Design review: a nanobody against a Thermobifida carrier domain

The residue that gives this site its character is a glutamate in a helix near the end of the target chain: negatively charged, but with greasy neighbors. The target is the carrier domain-containing protein from Thermobifida; carrier domains ferry covalently attached intermediates between enzymes. The binder is a nanobody, numbered sequentially along the chain shown. Every structure and every outcome here is computed, and nothing has been measured.

Target sequence: MALMNQIETLSAEILPLVAEKCEVPDEVALDTAFDSLDLDSLALVELSVQLTKKFGVEVTDDELFTAGSVARVAELLATKGAHS
Starting nanobody sequence: EVQLLESGGGLVQAGDSLRLSCAASGRTSIIGTMGWFRQAPGKEREFVAAIWWSDGITYYADSVKGRFTISRDNAKNTVYLQMNSLKPEDTAIYYCAALRYELPLLIGHEDVYDYWGQGTQVTVSS

The two are predicted to dock like this:
Amino acid sequence: MALMNQIETLSAEILPLVAEKCEVPDEVALDTAFDSLDLDSLALVELSVQLTKKFGVEVTDDELFTAGSVARVAELLATKGAHS
Amino acid sequence: EVQLLESGGGLVQAGDSLRLSCAASGRTSIIGTMGWFRQAPGKEREFVAAIWWSDGITYYADSVKGRFTISRDNAKNTVYLQMNSLKPEDTAIYYCAALRYELPLLIGHEDVYDYWGQGTQVTVSS
């Protein structure tokens, strides 16, 4: 219960940052595959810098590529001790 | 929104097999993962197994690998836990649980599961 609330809260903070890099931001849901959004390597690098700064834990573009969705990025951040 | 009902528990002897079932009802379209946890007397609840609803990828606790198998029947919104080679240390209340996402890192953490059954007792005598 409490960890799921953290996942959802983190997801809500991550979602707009992902959406601003997409041409069709309304199509981004928590489980939407980044592959389906055509996010290029520059977008993932920019996102990694934004998330690292925002949450104070290191997040790399490789980790974002591997996670592959907003909910899984939130999961990753939670395991690294990020909080919102 | 989602109700989970376990069945199939009972009293068996060491070495026996038992199959648990968990039927989901209500707003079942939101389920991404279903799984099983167990709680022995005086112990914390621990992860047993889980299955992703979309493609059937499974996860197991080390203590049950090779003995337990989780499977699903999409038509019945039901998951099963086949428990073989049962040991007295498998004695516990077994809980079915469900979560909305398929989360590879946190799938074994009970705190991500939003929906829980009432549990079914499994007792393995030596």

That glutamate is the target's Glu75. Around it lie the target's Leu3, Met4, Ile7, Glu8, Ala71, Arg72, Leu76 and Thr79 in helices, with Leu30 and Asp31 in a loop. The starting nanobody meets them mostly with CDR3. Its Leu105 and Leu106 each form a backbone hydrogen bond to Glu75 and lay their side chains on the helices, while its Arg100 forms a salt bridge with Glu8.

1. The first mutant carries methionine in place of Glu102, in CDR3. Glu102 makes a backbone hydrogen bond to the target's Arg72. The mutation was evaluated for its effect on binding to the target, and the predicted call is unfavorable, so Glu102 stays. Met102 keeps the bond to Arg72, and the neighboring Leu103 even gains contact with Ala71. The contacts do not explain the drop.

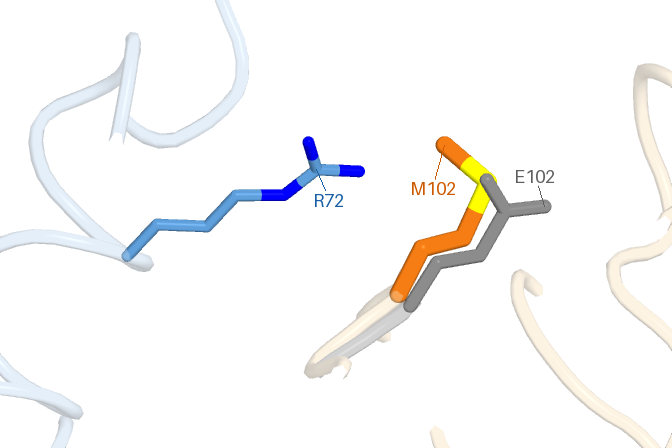
Methionine in place of the binder's Glu102, near the target's Arg72; the old side chain is gray, the new one orange and the target's residues blue. Only one of the repeated predictions is pictured each time, with dashes for its possible hydrogen bonds; the description keeps to bonds found in a majority of the models.

2. This mutant carries glutamine in place of Asp114, at the far end of CDR3. Asp114 only grazes the target's Met4. The binder bearing glutamine is predicted to outperform the best design so far, and the mutation is carried forward. Gln114 now rests against Met4. A likely reason is length: glutamine is longer than aspartate and offers more surface to the methionine.

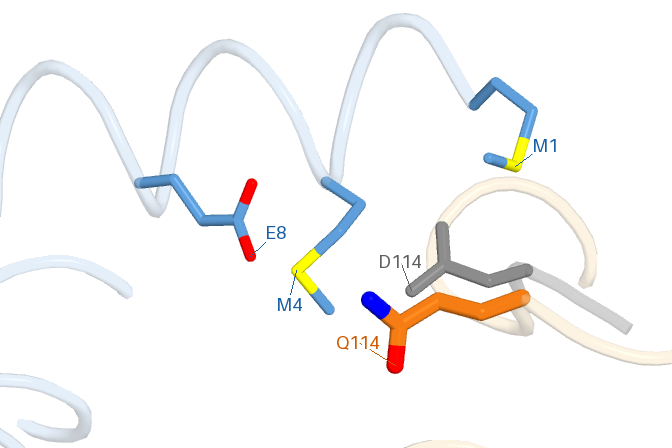
Glutamine in place of the binder's Asp114, with the target's Met1, Met4 and Glu8.

3. This mutant carries tryptophan in place of Leu106, in the middle of CDR3. Leu106 nestles against the target's Leu3, Glu75 and Thr79 and makes a backbone hydrogen bond to Glu75. Tryptophan here, on the target: a probable severe impairment, by prediction, and Leu106 is kept. The model gives Trp106 no reliable placement. Its bulk may simply be too much for the space leucine fills.

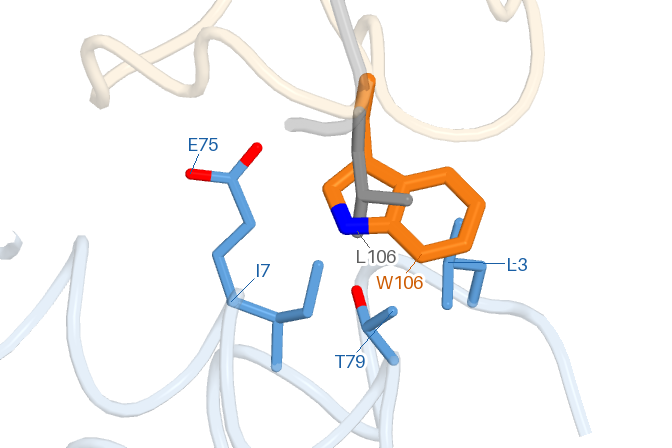
Tryptophan in place of the binder's Leu106, with the target's Leu3, Ile7, Glu75 and Thr79.

4. This mutant carries two CDR3 mutations, threonine in place of His109 and phenylalanine in place of Asp111. His109 touches the target's Leu3; Asp111 also touches Leu3 and shares a backbone-to-backbone hydrogen bond with Met1. Summary for the pair: a large predicted setback, and neither is kept. Neither new residue is placed with confidence. Phenylalanine is much larger than aspartate and may not fit, but the two mutations are not separated.

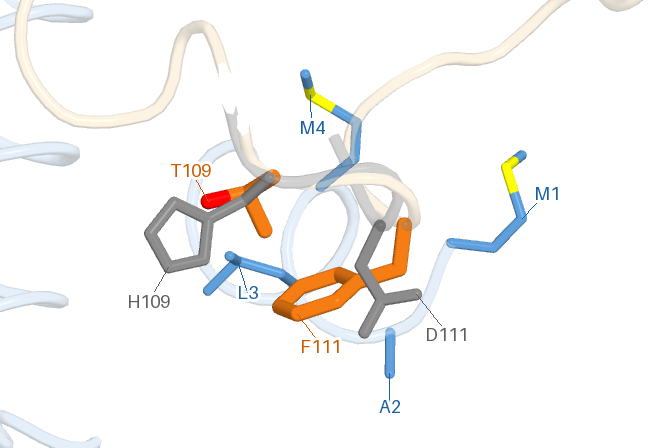
Threonine in place of His109 and phenylalanine in place of Asp111, laid onto the earlier design's pose, with the target's Met1, Ala2, Leu3 and Met4.

5. This mutant carries isoleucine in place of Tyr101 and arginine in place of Leu105, both in CDR3. Tyr101 covers the target's Met4, Leu30 and Ala71. Leu105 lies along Glu75, Leu76 and Thr79 and makes a backbone hydrogen bond to Glu75. The pair was evaluated for its effect on binding to the target, and the predicted call is strongly unfavorable; both old residues stay. Neither replacement has a trustworthy position. Arginine's charge probably suits the greasy contact with Leu76 poorly, though isoleucine may share the blame.

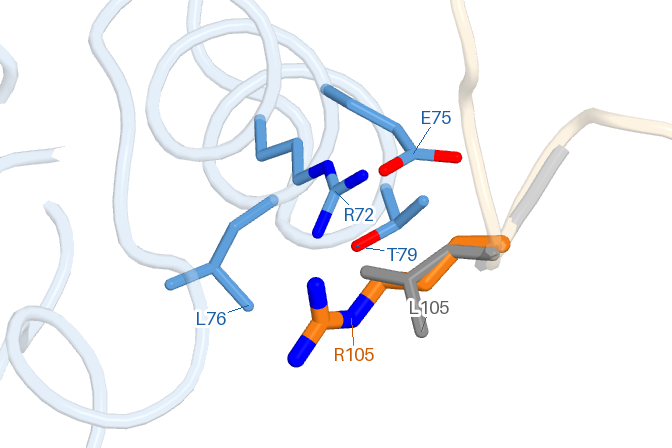
Arginine in place of the binder's Leu105, with the target's Arg72, Glu75, Leu76 and Thr79.

6. This mutant carries leucine in place of Tyr101 and threonine in place of Pro104, both in CDR3. Tyr101 covers the target's Met4, Leu30 and Ala71, and Pro104 leans on Arg72. The binder bearing both is predicted to outperform the best design so far, and both are carried forward. Leu101 touches the same three residues. Thr104 still meets Arg72 and adds two hydrogen bonds to Glu75, one from its backbone and one from its side chain. Nearby, Glu102 gains a backbone hydrogen bond to Asp31, despite bringing its like charge close, and Leu103 reaches Ala71. Threonine's hydroxyl, which proline lacks, is a plausible source of the gain, but the pair is untested apart.

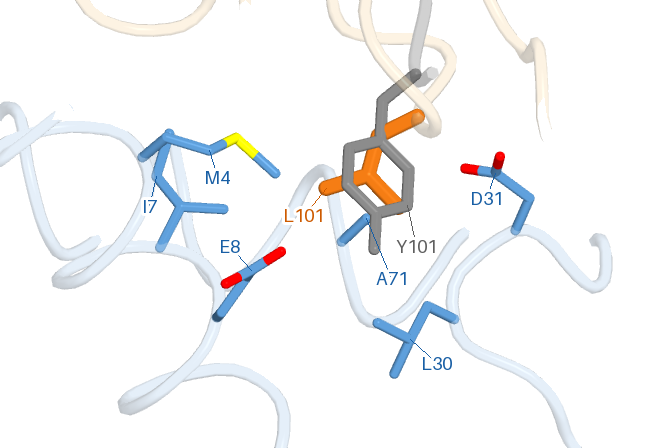
Leucine in place of the binder's Tyr101, with the target's Met4, Ile7, Glu8, Leu30, Asp31 and Ala71.

7. This mutant carries serine in place of Thr104, in CDR3. Thr104 touches the target's Arg72 and bonds to Glu75 through both backbone and side chain. Serine here, on the target: a probable wash, by prediction, so threonine remains. Ser104 keeps both hydrogen bonds to Glu75 but loses the contact with Arg72. Serine shares threonine's hydroxyl, which probably matters more than the missing methyl group.

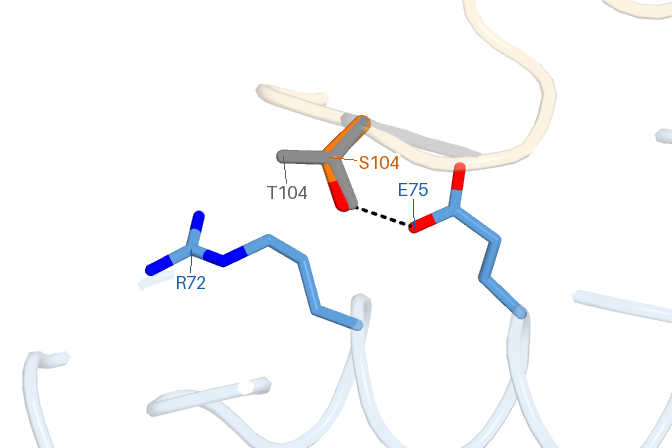
Serine in place of the binder's Thr104, with the target's Arg72 and Glu75.

8. This mutant carries glycine in place of Glu102 and aspartate in place of Leu103, side by side in CDR3. Glu102 makes backbone hydrogen bonds to the target's Asp31 and Arg72, with its own charge unhelpfully near Asp31. Leu103 lies against Ala71 and Glu75. Summary for the pair: a large predicted setback, and neither is kept. Both new residues lack a dependable pose. Aspartate would bring a negative charge toward Glu75, a likely problem, but glycine's part cannot be told apart.

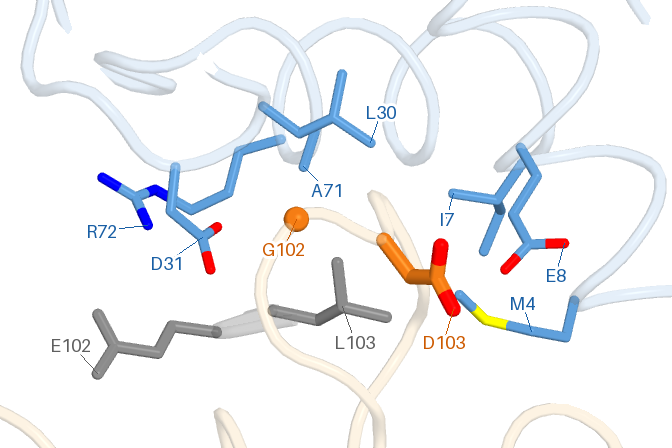
Glycine in place of Glu102 and aspartate in place of Leu103, laid onto the earlier design's pose, with the target's Met4, Ile7, Glu8, Leu30, Asp31, Ala71 and Arg72.

9. This mutant carries aspartate in place of Glu102 and tyrosine in place of Asp111, both in CDR3. Glu102 bonds through its backbone to the target's Asp31 and Arg72; Asp111 touches Leu3 and shares a backbone-to-backbone hydrogen bond with Met1. The pair was evaluated for its effect on binding to the target, and the predicted call is strongly unfavorable, so both are dropped. Asp102 keeps the bond to Arg72 but loses the one to Asp31, while Tyr111 only skims Leu3 and Met4. The lost hydrogen bonds fit the result, without showing which mutation costs more.

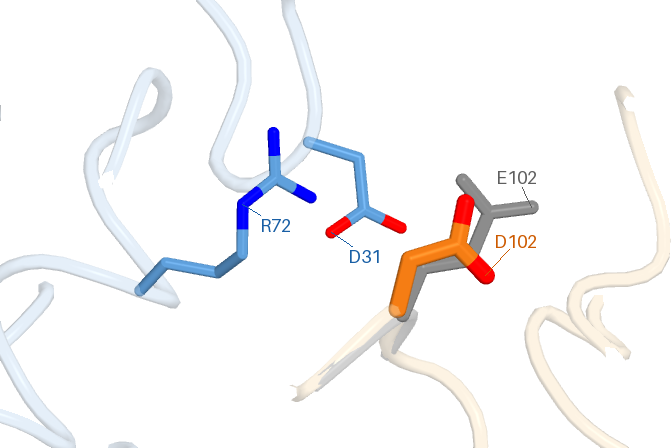
Aspartate in place of the binder's Glu102, with the target's Asp31 and Arg72.

10. This mutant carries tyrosine in place of Glu102, in CDR3. Glu102 touches the target's Asp31 and makes backbone hydrogen bonds to Asp31 and Arg72. The binder bearing tyrosine is predicted to perform like the best design so far, and Glu102 stays. Tyr102 keeps both bonds and the contact with Asp31, and the like charge is gone. The intact backbone bonds fit a level result, though keeping the Arg72 bond did not rescue methionine here earlier.

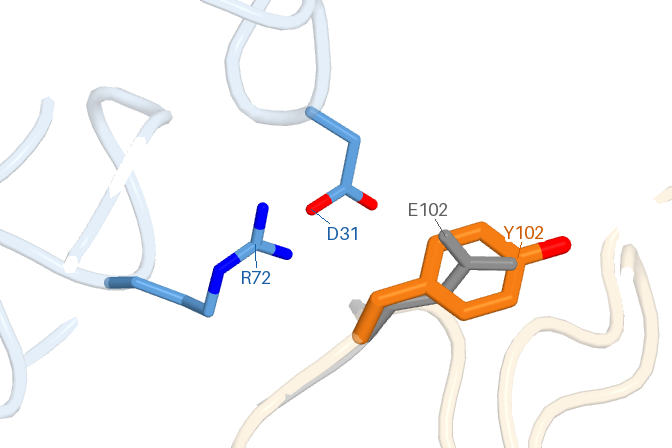
Tyrosine in place of the binder's Glu102, with the target's Asp31 and Arg72.

11. This mutant carries aspartate in place of Trp52, in CDR2, and lysine in place of Arg100, in CDR3. Trp52 lies over the target's Arg72, and Arg100 forms a salt bridge with Glu8. The pair on the target: a probable impairment, by prediction, and neither is carried forward. Asp52 forms a new salt bridge with Arg72, but Lys100 makes only marginal contact with Glu8 and Asp31. The lost salt bridge at Glu8 may outweigh the new one, though the mutations are not isolated.

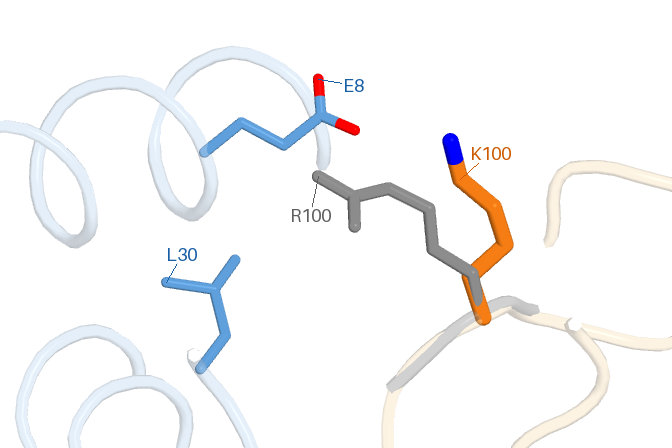
Lysine in place of the binder's Arg100, with the target's Glu8 and Leu30.

12. This mutant carries methionine in place of Leu101 and valine in place of Ile107, both in CDR3. Leu101 covers the target's Met4, Leu30 and Ala71, while Ile107 just brushes Glu75. Summary for the pair: a neutral change, by prediction, so neither is kept. Met101 gives up Met4 but reaches Ile7 and Glu8, and Val107 brushes Glu75 as before. Both swaps exchange one greasy side chain for another, which probably explains the small effect.

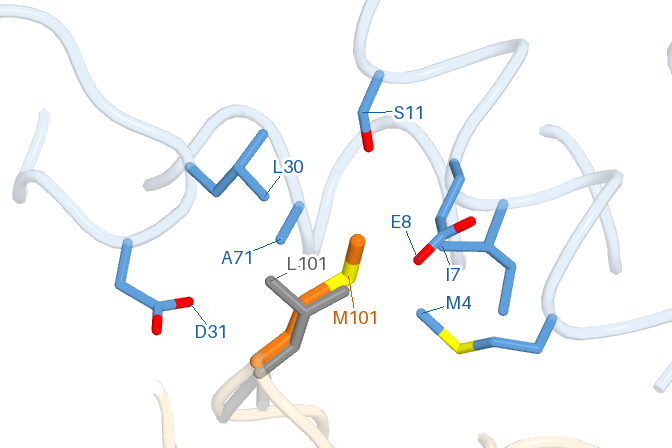
Methionine in place of the binder's Leu101, with the target's Met4, Ile7, Glu8, Ser11, Leu30, Asp31 and Ala71.

13. This mutant carries threonine in place of Arg100 and glutamate in place of Leu103, both in CDR3. Arg100 forms the salt bridge with the target's Glu8; Leu103 lies against Ala71 and Glu75. The pair was evaluated for its effect on binding to the target, and the predicted call is strongly unfavorable, so both old residues stay. The model settles on no clear position for either replacement. Together they remove a positive charge and add a negative one near target glutamates, a likely but undivided cause.

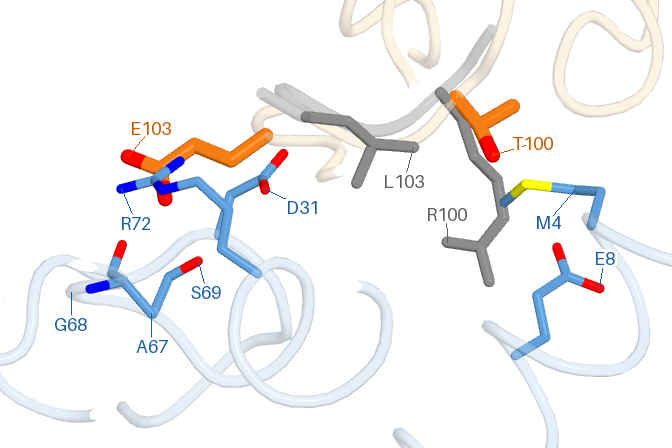
Threonine in place of Arg100 and glutamate in place of Leu103, laid onto the earlier design's pose, with the target's Met4, Glu8, Asp31, Ala67, Gly68, Ser69 and Arg72.

14. This mutant carries tryptophan in place of Val112 and valine in place of Gln114, near the end of CDR3. Val112 touches the target's Leu3; Gln114 touches Met4 and hydrogen-bonds to Glu8. The binder bearing both is predicted to underperform the best design so far by a wide margin, and neither is kept. Neither new side chain is confidently placed. Valine cannot replace glutamine's side-chain hydrogen bond, which may contribute, but tryptophan's share is unknown.

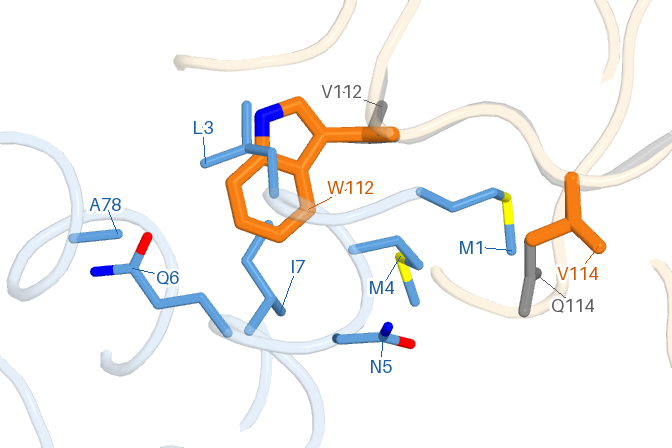
Tryptophan in place of Val112 and valine in place of Gln114, laid onto the earlier design's pose, with the target's Met1, Leu3, Met4, Asn5, Gln6, Ile7 and Ala78.

15. This mutant carries methionine in place of Leu101 and tyrosine in place of Leu106, both in CDR3. Leu101 covers the target's Met4, Leu30 and Ala71. Leu106 sits among Leu3, Ile7, Glu75 and Thr79, with a backbone hydrogen bond to Glu75. The pair on the target: a probable improvement, by prediction, and both are carried forward. Met101 keeps its predecessor's contacts and adds Ile7 and Glu8; Tyr106 keeps all of Leu106's. Tyrosine's larger aromatic surface may help, and methionine looked neutral beside valine at 107, but neither mutation is tested alone.

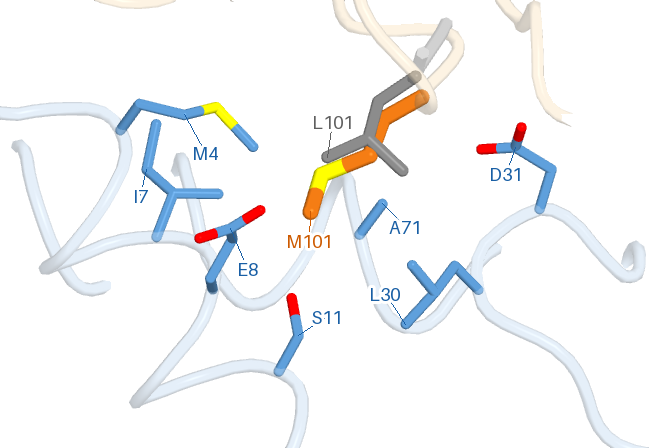
Methionine in place of the binder's Leu101, with the target's Met4, Ile7, Glu8, Ser11, Leu30, Asp31 and Ala71.

16. This mutant carries arginine in place of Tyr106, in CDR3. Tyr106 touches the target's Leu3, Ile7, Glu75 and Thr79 and makes a backbone hydrogen bond to Glu75. Summary for arginine here: a large predicted setback, and Tyr106 stays. Arg106 finds no well-defined place in the model. A charged side chain probably sits badly beside Leu3 and Ile7, even with Glu75 close by.

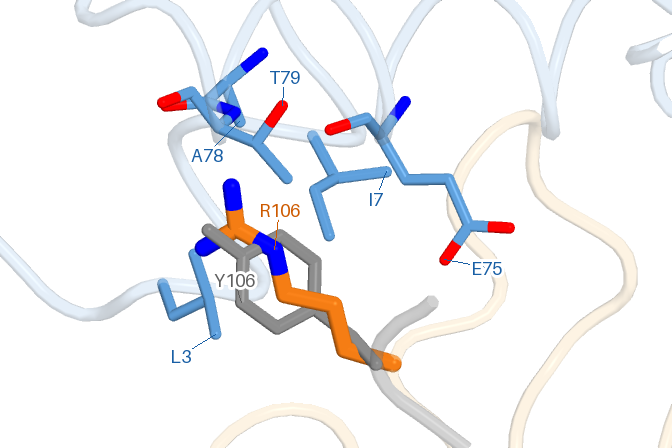
Arginine in place of the binder's Tyr106, laid onto the earlier design's pose, with the target's Leu3, Ile7, Glu75, Ala78 and Thr79.

17. This mutant carries lysine in place of Glu102, in CDR3. Glu102 touches the target's Asp31, with its like charge nearby, and makes backbone hydrogen bonds to Asp31 and Arg72. Lysine was evaluated for its effect on binding to the target, and the predicted call is neutral; Glu102 stays. Lys102 keeps both bonds and the contact with Asp31. Relief from the like charge may be offset by placing a positive charge near Arg72.

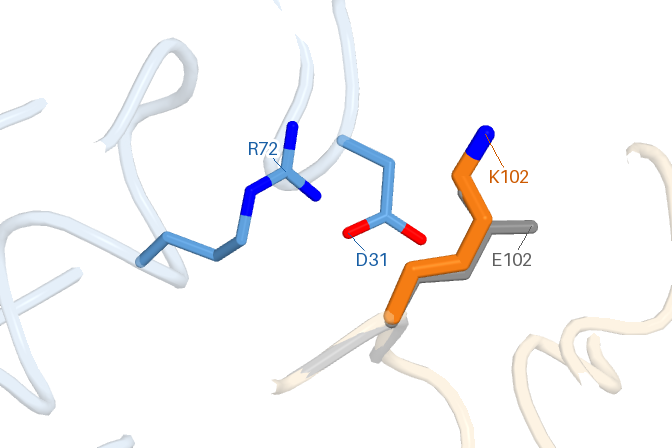
Lysine in place of the binder's Glu102, with the target's Asp31 and Arg72.

18. This mutant carries phenylalanine in place of Leu105 and asparagine in place of Tyr106, both in CDR3. Leu105 lies along the target's Glu75, Leu76 and Thr79, and Tyr106 touches Leu3, Ile7, Glu75 and Thr79; each also makes a backbone hydrogen bond to Glu75. The binder bearing both is predicted to fall far short of the best design so far, and neither is kept. Both backbone bonds survive, but Phe105 loses Thr79 and Asn106 loses Ile7 and Thr79, while Leu103 gains Ile7. Asparagine is smaller and more polar than tyrosine, a likely part of the loss, though phenylalanine is not cleared.

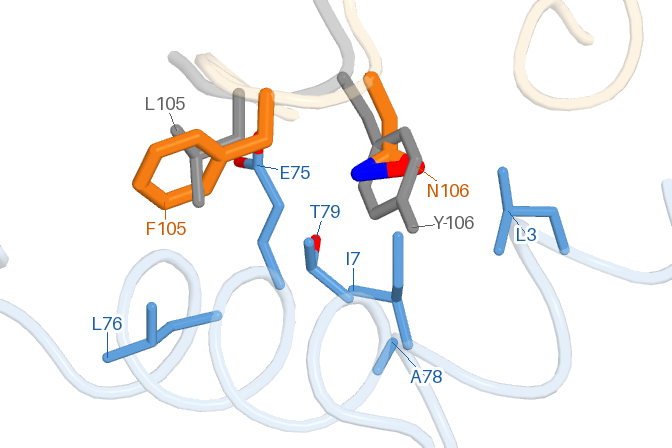
Phenylalanine in place of Leu105 and asparagine in place of Tyr106, with the target's Leu3, Ile7, Glu75, Leu76, Ala78 and Thr79.

19. This mutant carries aspartate in place of Glu102, in CDR3, this time alone. Glu102 touches the target's Asp31 and makes backbone hydrogen bonds to Asp31 and Arg72. Aspartate here, on the target: a probable impairment, by prediction, so Glu102 stays. Asp102 keeps every contact, including the unhelpful like charge near Asp31. The contacts therefore leave the drop unexplained.

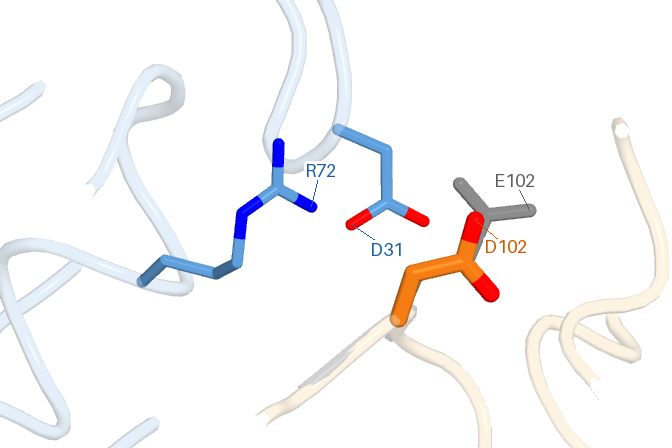
Aspartate in place of the binder's Glu102, with the target's Asp31 and Arg72.

The overall best is the design from paragraph 15. It differs from the starting nanobody by methionine in place of Tyr101, threonine in place of Pro104, tyrosine in place of Leu106 and glutamine in place of Asp114, and it is predicted to be a far better binder than the start.

Final nanobody sequence: EVQLLESGGGLVQAGDSLRLSCAASGRTSIIGTMGWFRQAPGKEREFVAAIWWSDGITYYADSVKGRFTISRDNAKNTVYLQMNSLKPEDTAIYYCAALRMELTLYIGHEDVYQYWGQGTQVTVSS

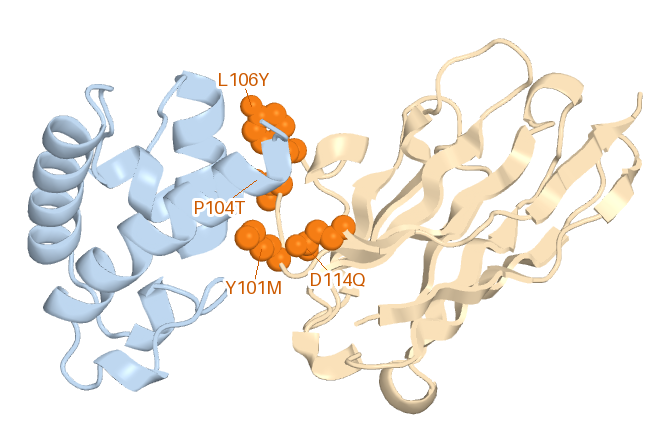
The whole final complex, with the target in pale blue, the binder in pale orange and the side chains that differ from the start as orange spheres.

What this target wants from a binder, as far as the predictions go, is a CDR3 that satisfies Glu75 while covering the greasy surface around it. Position 106 carries much of the interface: the predictions favor leucine or, in the best design, tyrosine, and disfavor tryptophan and arginine; asparagine also fails, though only beside a change at 105. Position 104 favors a small hydroxyl side chain, threonine or serine, to bond with Glu75. Position 101 favors a greasy side chain such as leucine or methionine over Met4, Leu30 and Ala71.

Arg100 is worth keeping for its salt bridge with Glu8, and Leu103 and Leu105 for their greasy contacts; every change at these three came with another mutation, so the case is suggestive. The same doubt covers Asp111 and Val112, where large aromatic replacements appear only in failing pairs. Glutamine at 114 is favored over aspartate. Position 102 tolerates tyrosine and lysine, but aspartate and, in the original setting, methionine are disfavored for reasons the contacts do not show. Above all, avoid adding negative charge near Glu8 and Glu75, or placing charge against Leu3, Ile7 and Leu76.